Scientist: The target is a metal dependent phosphohydrolase from Paracoccaceae, with this sequence: MGVPFQTADGLIDLTALSPRDVSAWRVADALAKINRFSGRTPEPWSVAAHSVLVARLVDAPEQKAWALLHDAHEAILGDMTSPAVAFIAEHGLPYAGATVRECIDRAKARVDRVIGAAWAVAPRPRAAEIVQADRIALQAEMAIFFGASPVLEHPDDAERIERALAIIDELPVGQNWRVAREVWLGHARSFAREGLLRLPAEDHPRDCHGAARLTRKENDRWAL

The starting design is a 63-residue minibinder: MDDGFSPAQQAMLRDLDAILDGARDNPPPRAATKEDRRRLREILRAMGSDPRFARFLRRRAAR

How does it sit on the target?

Colleague: Binder helix 2 lays R37, R41, L44 and R45 against the target's I144 and its helix from A158 to D169, with salt bridges to E162 and D169. Helix 1 and helix 3 meet the stretch from target A143 to L152. In a binder loop, A31 rests on target F145, and A32 makes a backbone hydrogen bond with target I144. All structures and binding effects here are computed, not measured.

Scientist: What does R30H do? R30, in that binder loop, only grazes target P42, I144 and F145.

Colleague: Predicted binding is improved, and this mutant becomes the parent sequence. Histidine grazes the same residues, so the contacts don't explain the gain.

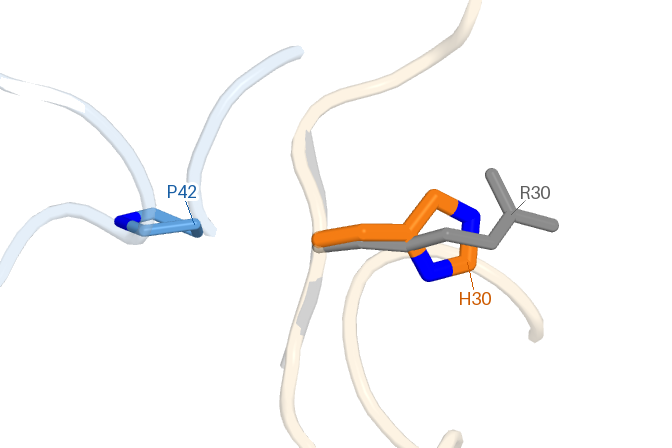
R30H near target P42, with the old side chain gray, the new one orange and the target's residues blue. In every panel, a dashed line is a polar contact in that particular model; the discussion ignores those that don't recur across predictions.

Scientist: And R38K? R38 is in helix 2, with no lasting target contact.

Colleague: Predicted binding is essentially unchanged, so the parent sequence stays. Lysine keeps the charge and makes no lasting contact either. Elsewhere, a hydrogen bond to target S149 is lost by binder L57 and gained by R60.

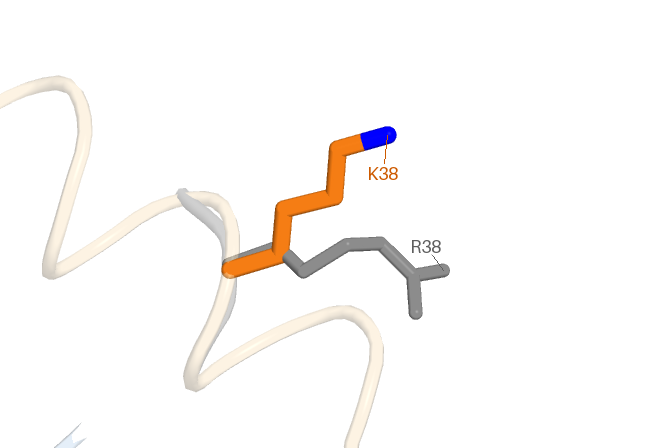
R38K, with no target residue near enough to draw.

Scientist: Take R45K/L57V/A61L. R45 forms a salt bridge with target E162. In helix 3, L57 lies against target P150 and L152 and hydrogen-bonds through its backbone to S149, which A61 brushes.

Colleague: The modelled interaction gets weaker, and the mutant is dropped. K45 touches E162 without the salt bridge, V57 loses steady contact, and L61 reaches L152. The binder shifts, making some new contacts but losing those of L20 and F53. The shorter side chains at 45 and 57 may be responsible, though no mutation is isolated.

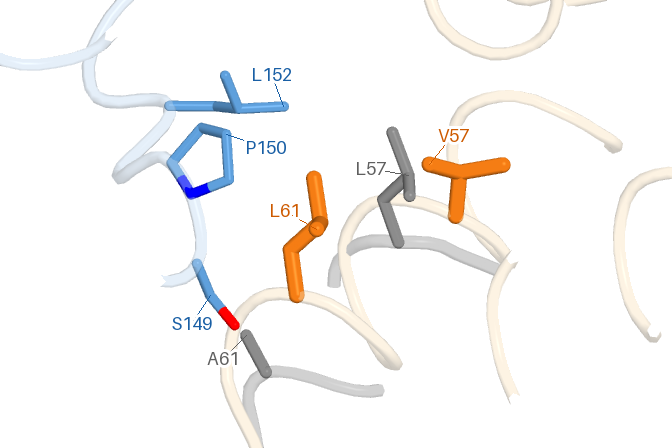
L57V and A61L by target S149, P150 and L152, with the old binder laid onto the new pose.

Scientist: What about D2N/D17S? Neither D2, near the binder's N-terminus, nor D17, in helix 1, has a steady target contact.

Colleague: Predicted binding is stronger, and both mutations join the parent sequence. Neither new residue engages the target, and binder L57 slips off target P150. Removing negative charge might help against an acidic site, but the contacts offer no explanation.

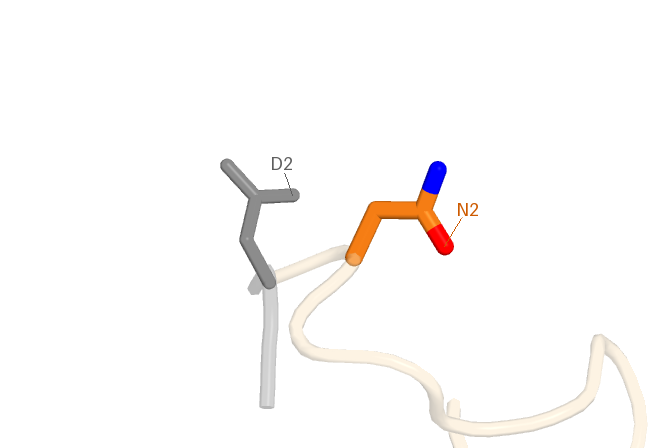
D2N, with no target residue within drawing range.

Scientist: Suppose H30R restores the arginine, where histidine skims target P42, I144 and F145.

Colleague: Predicted binding is sharply reduced, so H30 stays. Arginine skims the same residues, and binder L57 regains target P150. The predictions prefer histidine in both backgrounds, for reasons the contacts don't reveal.

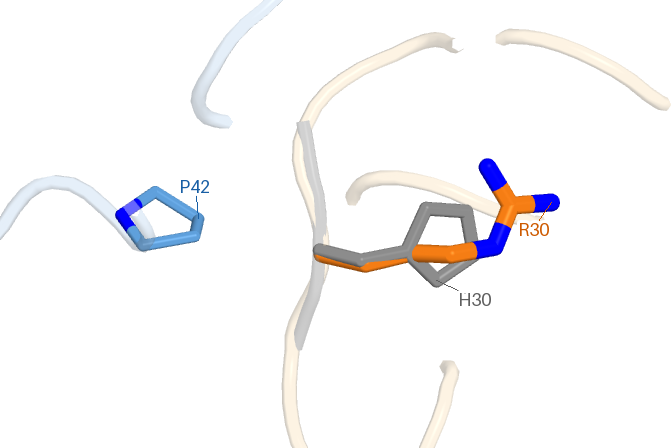
H30R beside target P42.

Scientist: How does L20K/R58H fare? L20, in helix 1, rests on target A143 and G147, while R58, in helix 3, hardly reaches target L152.

Colleague: The modelled interaction gets much weaker, and neither mutation is kept. H58 gains a hydrogen bond to the L152 backbone, but K20 loses A143, and binder L57 loses its hydrogen bond to target S149. A charged lysine probably suits that small nonpolar patch poorly, although H58 could share the blame.

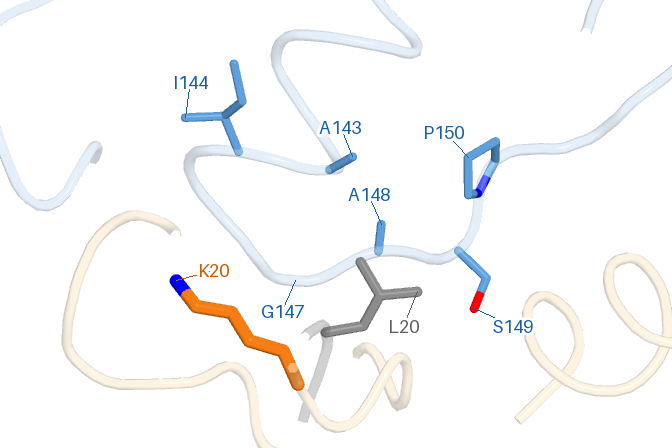
L20K by target A143, I144 and G147 through P150.

Scientist: And M47L, at a helix 2 position without consistent target contact?

Colleague: Predicted binding is about the same, and the parent sequence keeps methionine. Leucine also stays clear of the target, so this exchange of hydrophobic side chains seems to matter little.

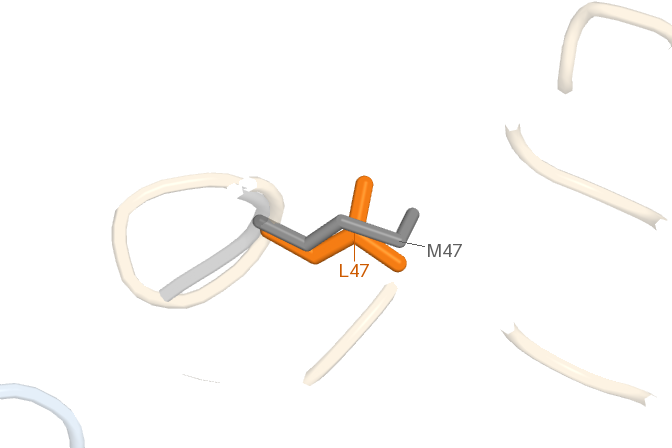
M47L, with no target residue close enough to show.

Scientist: What happens with A23E? A23, in helix 1, lightly touches the target from A143 through G147.

Colleague: Predicted binding is far weaker, so alanine is retained. Glutamate makes no steady contact there. That patch offers hydrophobic side chains and backbone, with no positive partner, so a carboxylate would probably shed water for little return.

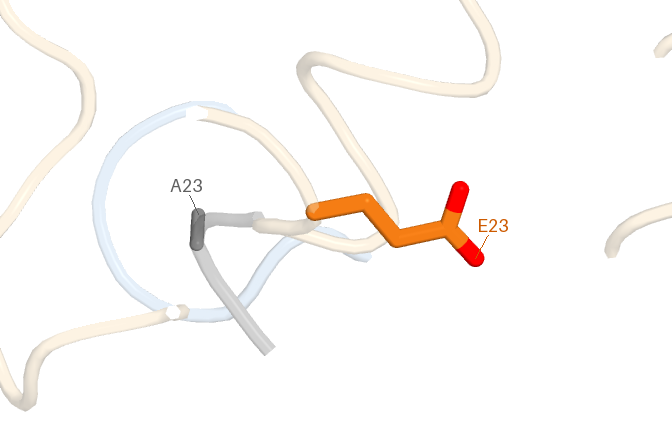
A23E, with the old binder laid onto the new pose and no target residue near enough to draw.

Scientist: Consider L44V/R45K/R60K. L44 sits against target A158, I161 and E162, R45 pairs with E162, and R60, in helix 3, just brushes target G147 and S149.

Colleague: Predicted binding is greatly reduced, and the parent sequence stands. V44 no longer reaches I161, K45 lacks the salt bridge, and K60 settles against S149. Binder R37 and R41 also lose their salt bridges to target D169. Shortening the side chains at 44 and 45 plausibly loosens helix 2, but the mutations' effects can't be separated.

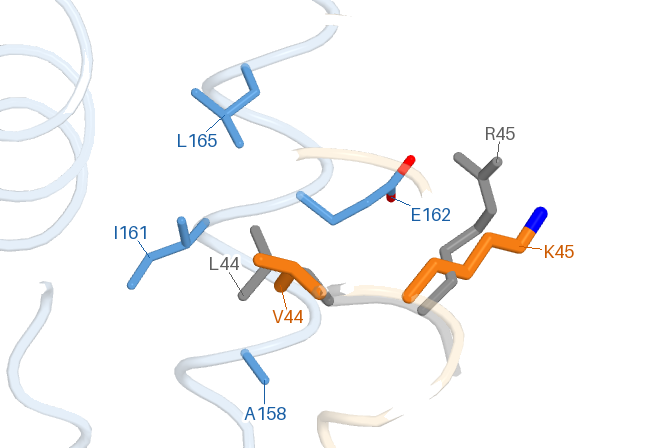
L44V and R45K facing target A158, I161, E162 and L165.

Scientist: What of A54W/R60N? A54, in helix 3, contacts target L152, and R60 has that faint contact with G147 and S149.

Colleague: The modelled interaction gets far weaker, so this mutant is set aside. W54 spreads across target L152, E153, H154 and P155, and N60 rests on S149. The added contact doesn't account for the loss. Tryptophan may fit that largely polar stretch poorly, or R60's charge may be missed.

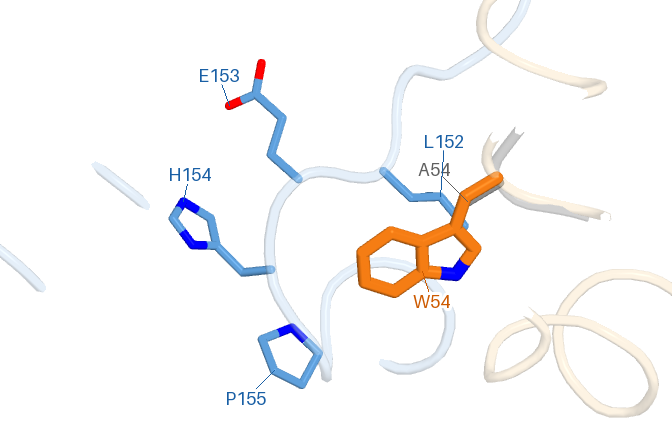
A54W alongside target L152, E153, H154 and P155.

Scientist: And A23V/P28E/D36E? A23 skims target A143 through G147, while P28 in the loop and D36 in helix 2 have no lasting contacts.

Colleague: Predicted binding is improved, and all three mutations enter the parent sequence. V23 nestles against target F145, F146 and G147, and binder P29 now rests on target P42. Neither glutamate engages the target. Valine is the likeliest contributor, since a small hydrophobic side chain suits the patch that glutamate fails to hold, but it isn't tested alone.

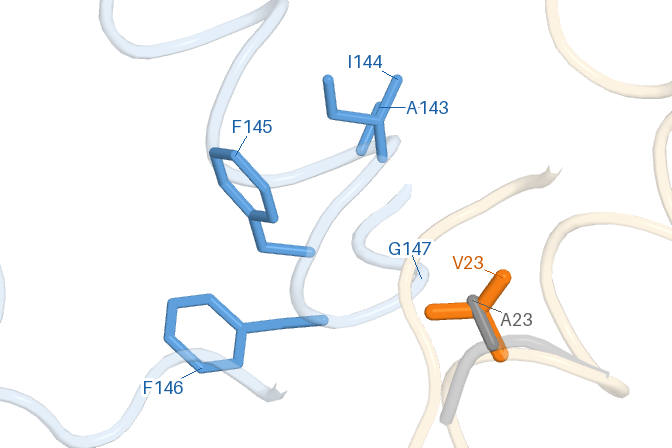
A23V against target A143 through G147.

Scientist: How about R41N/L57I/A61Y? R41 lies along target E162, L165 and A166, with salt bridges to E162 and D169. L57 touches target L152 and hydrogen-bonds to S149, and A61 grazes S149 and V151.

Colleague: Predicted binding is much weaker, and the mutant is discarded. The binder has no reliable placement, so I can't describe new contacts. Asparagine lacks arginine's reach and charge, which may matter, but the helix 3 mutations could also be disruptive.

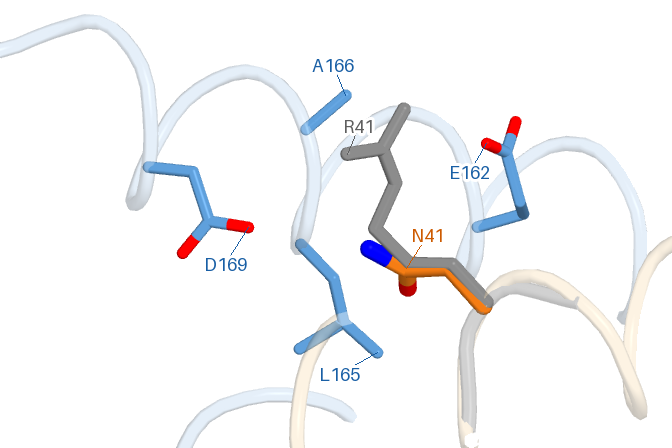
R41N near target E162, L165, A166 and D169, with the mutant laid onto the earlier design's pose.

Scientist: Take R41L/L44Y. R41 bridges target E162 and D169, and L44 lies on A158, I161 and E162.

Colleague: Here the modelled interaction gets much weaker, and nothing carries forward. L41 covers the old surface but cannot form salt bridges, and Y44 extends to target L165. Binder K34 replaces R37 as the partner of target D169, while V23 loses target F145 and F53 loses L152. The acidic helix probably needs the charge at 41, though tyrosine's bulk may also disturb the fit.

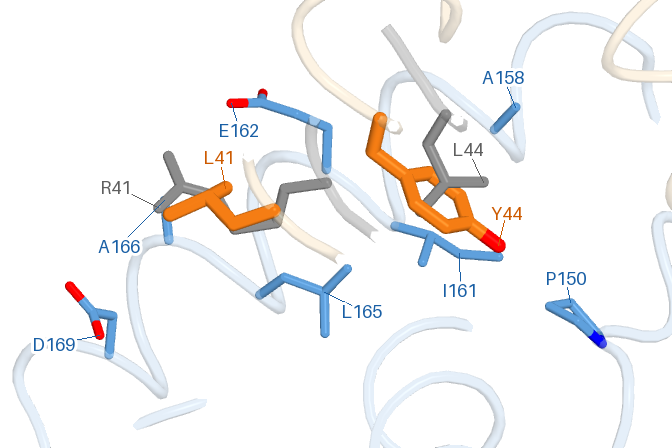
R41L and L44Y by target P150, A158, I161, E162, L165, A166 and D169.

Scientist: What does L20K/A61P do? L20 contacts target A143 and G147, and A61 lightly touches target S149 and V151.

Colleague: Predicted binding is strongly reduced, so the parent sequence holds. No dependable pose emerges. Both mutants containing L20K fare badly, which suggests a need for a hydrophobic residue there, but proline could also distort the end of helix 3.

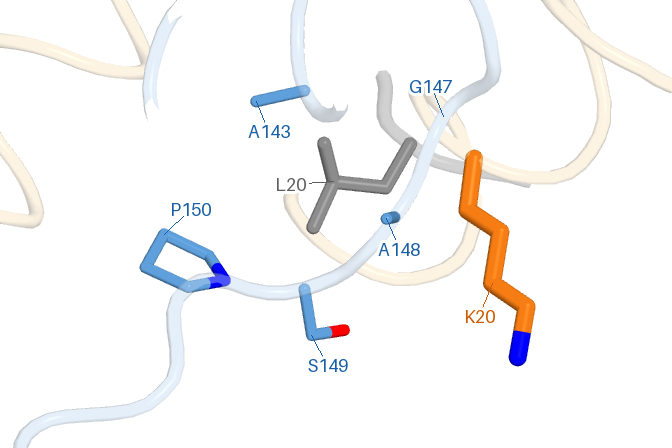
L20K near target A143 and G147 through P150.

Scientist: And P29G/G48K? Both are binder loop positions, with P29 against target P42 and G48 just reaching target P155 and A158.

Colleague: Predicted binding is effectively unchanged, and the mutations aren't adopted. G29 only brushes P42, and K48 grazes target L152, A158 and E159 without a salt bridge. These peripheral contacts seem to count for little, unless the two effects cancel.

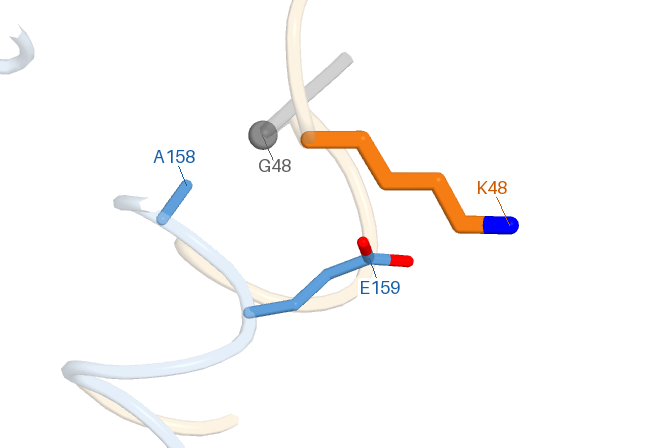
G48K next to target A158 and E159.

Scientist: Which design is best overall?

Colleague: It is the one carrying D2N/D17S/A23V/P28E/R30H/D36E, with a confidently modelled interface and far stronger predicted binding than the start: MNDGFSPAQQAMLRDLSAILDGVRDNPEPHAATKEERRRLREILRAMGSDPRFARFLRRRAAR

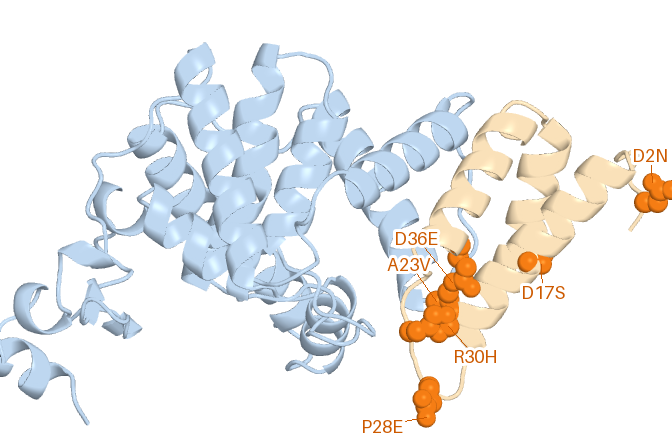
The final complex, with the target pale blue, the binder pale orange and side chains that differ from the start as orange spheres.

Scientist: So what does this target want from a binder?

Colleague: The predictions favor arginines at binder positions 37, 41 and 45, pairing with target E162 and D169, and leucine at 44 against target A158 and I161. They favor hydrophobic L20 and V23 on target A143 to G147, with A31 and A32 holding the loop against F145 and I144. Binder F53, A54 and L57 cover target L152, and histidine is preferred over arginine at 30.

They disfavor glutamate at 23 and, less certainly because those mutations come in combinations, lysine at 20 or 45, neutral residues at 41, resizing L44, a beta-branched residue at 57 and tryptophan at 54. Extra contact alone doesn't ensure stronger predicted binding, especially when the salt bridges or the existing hydrophobic fit are lost.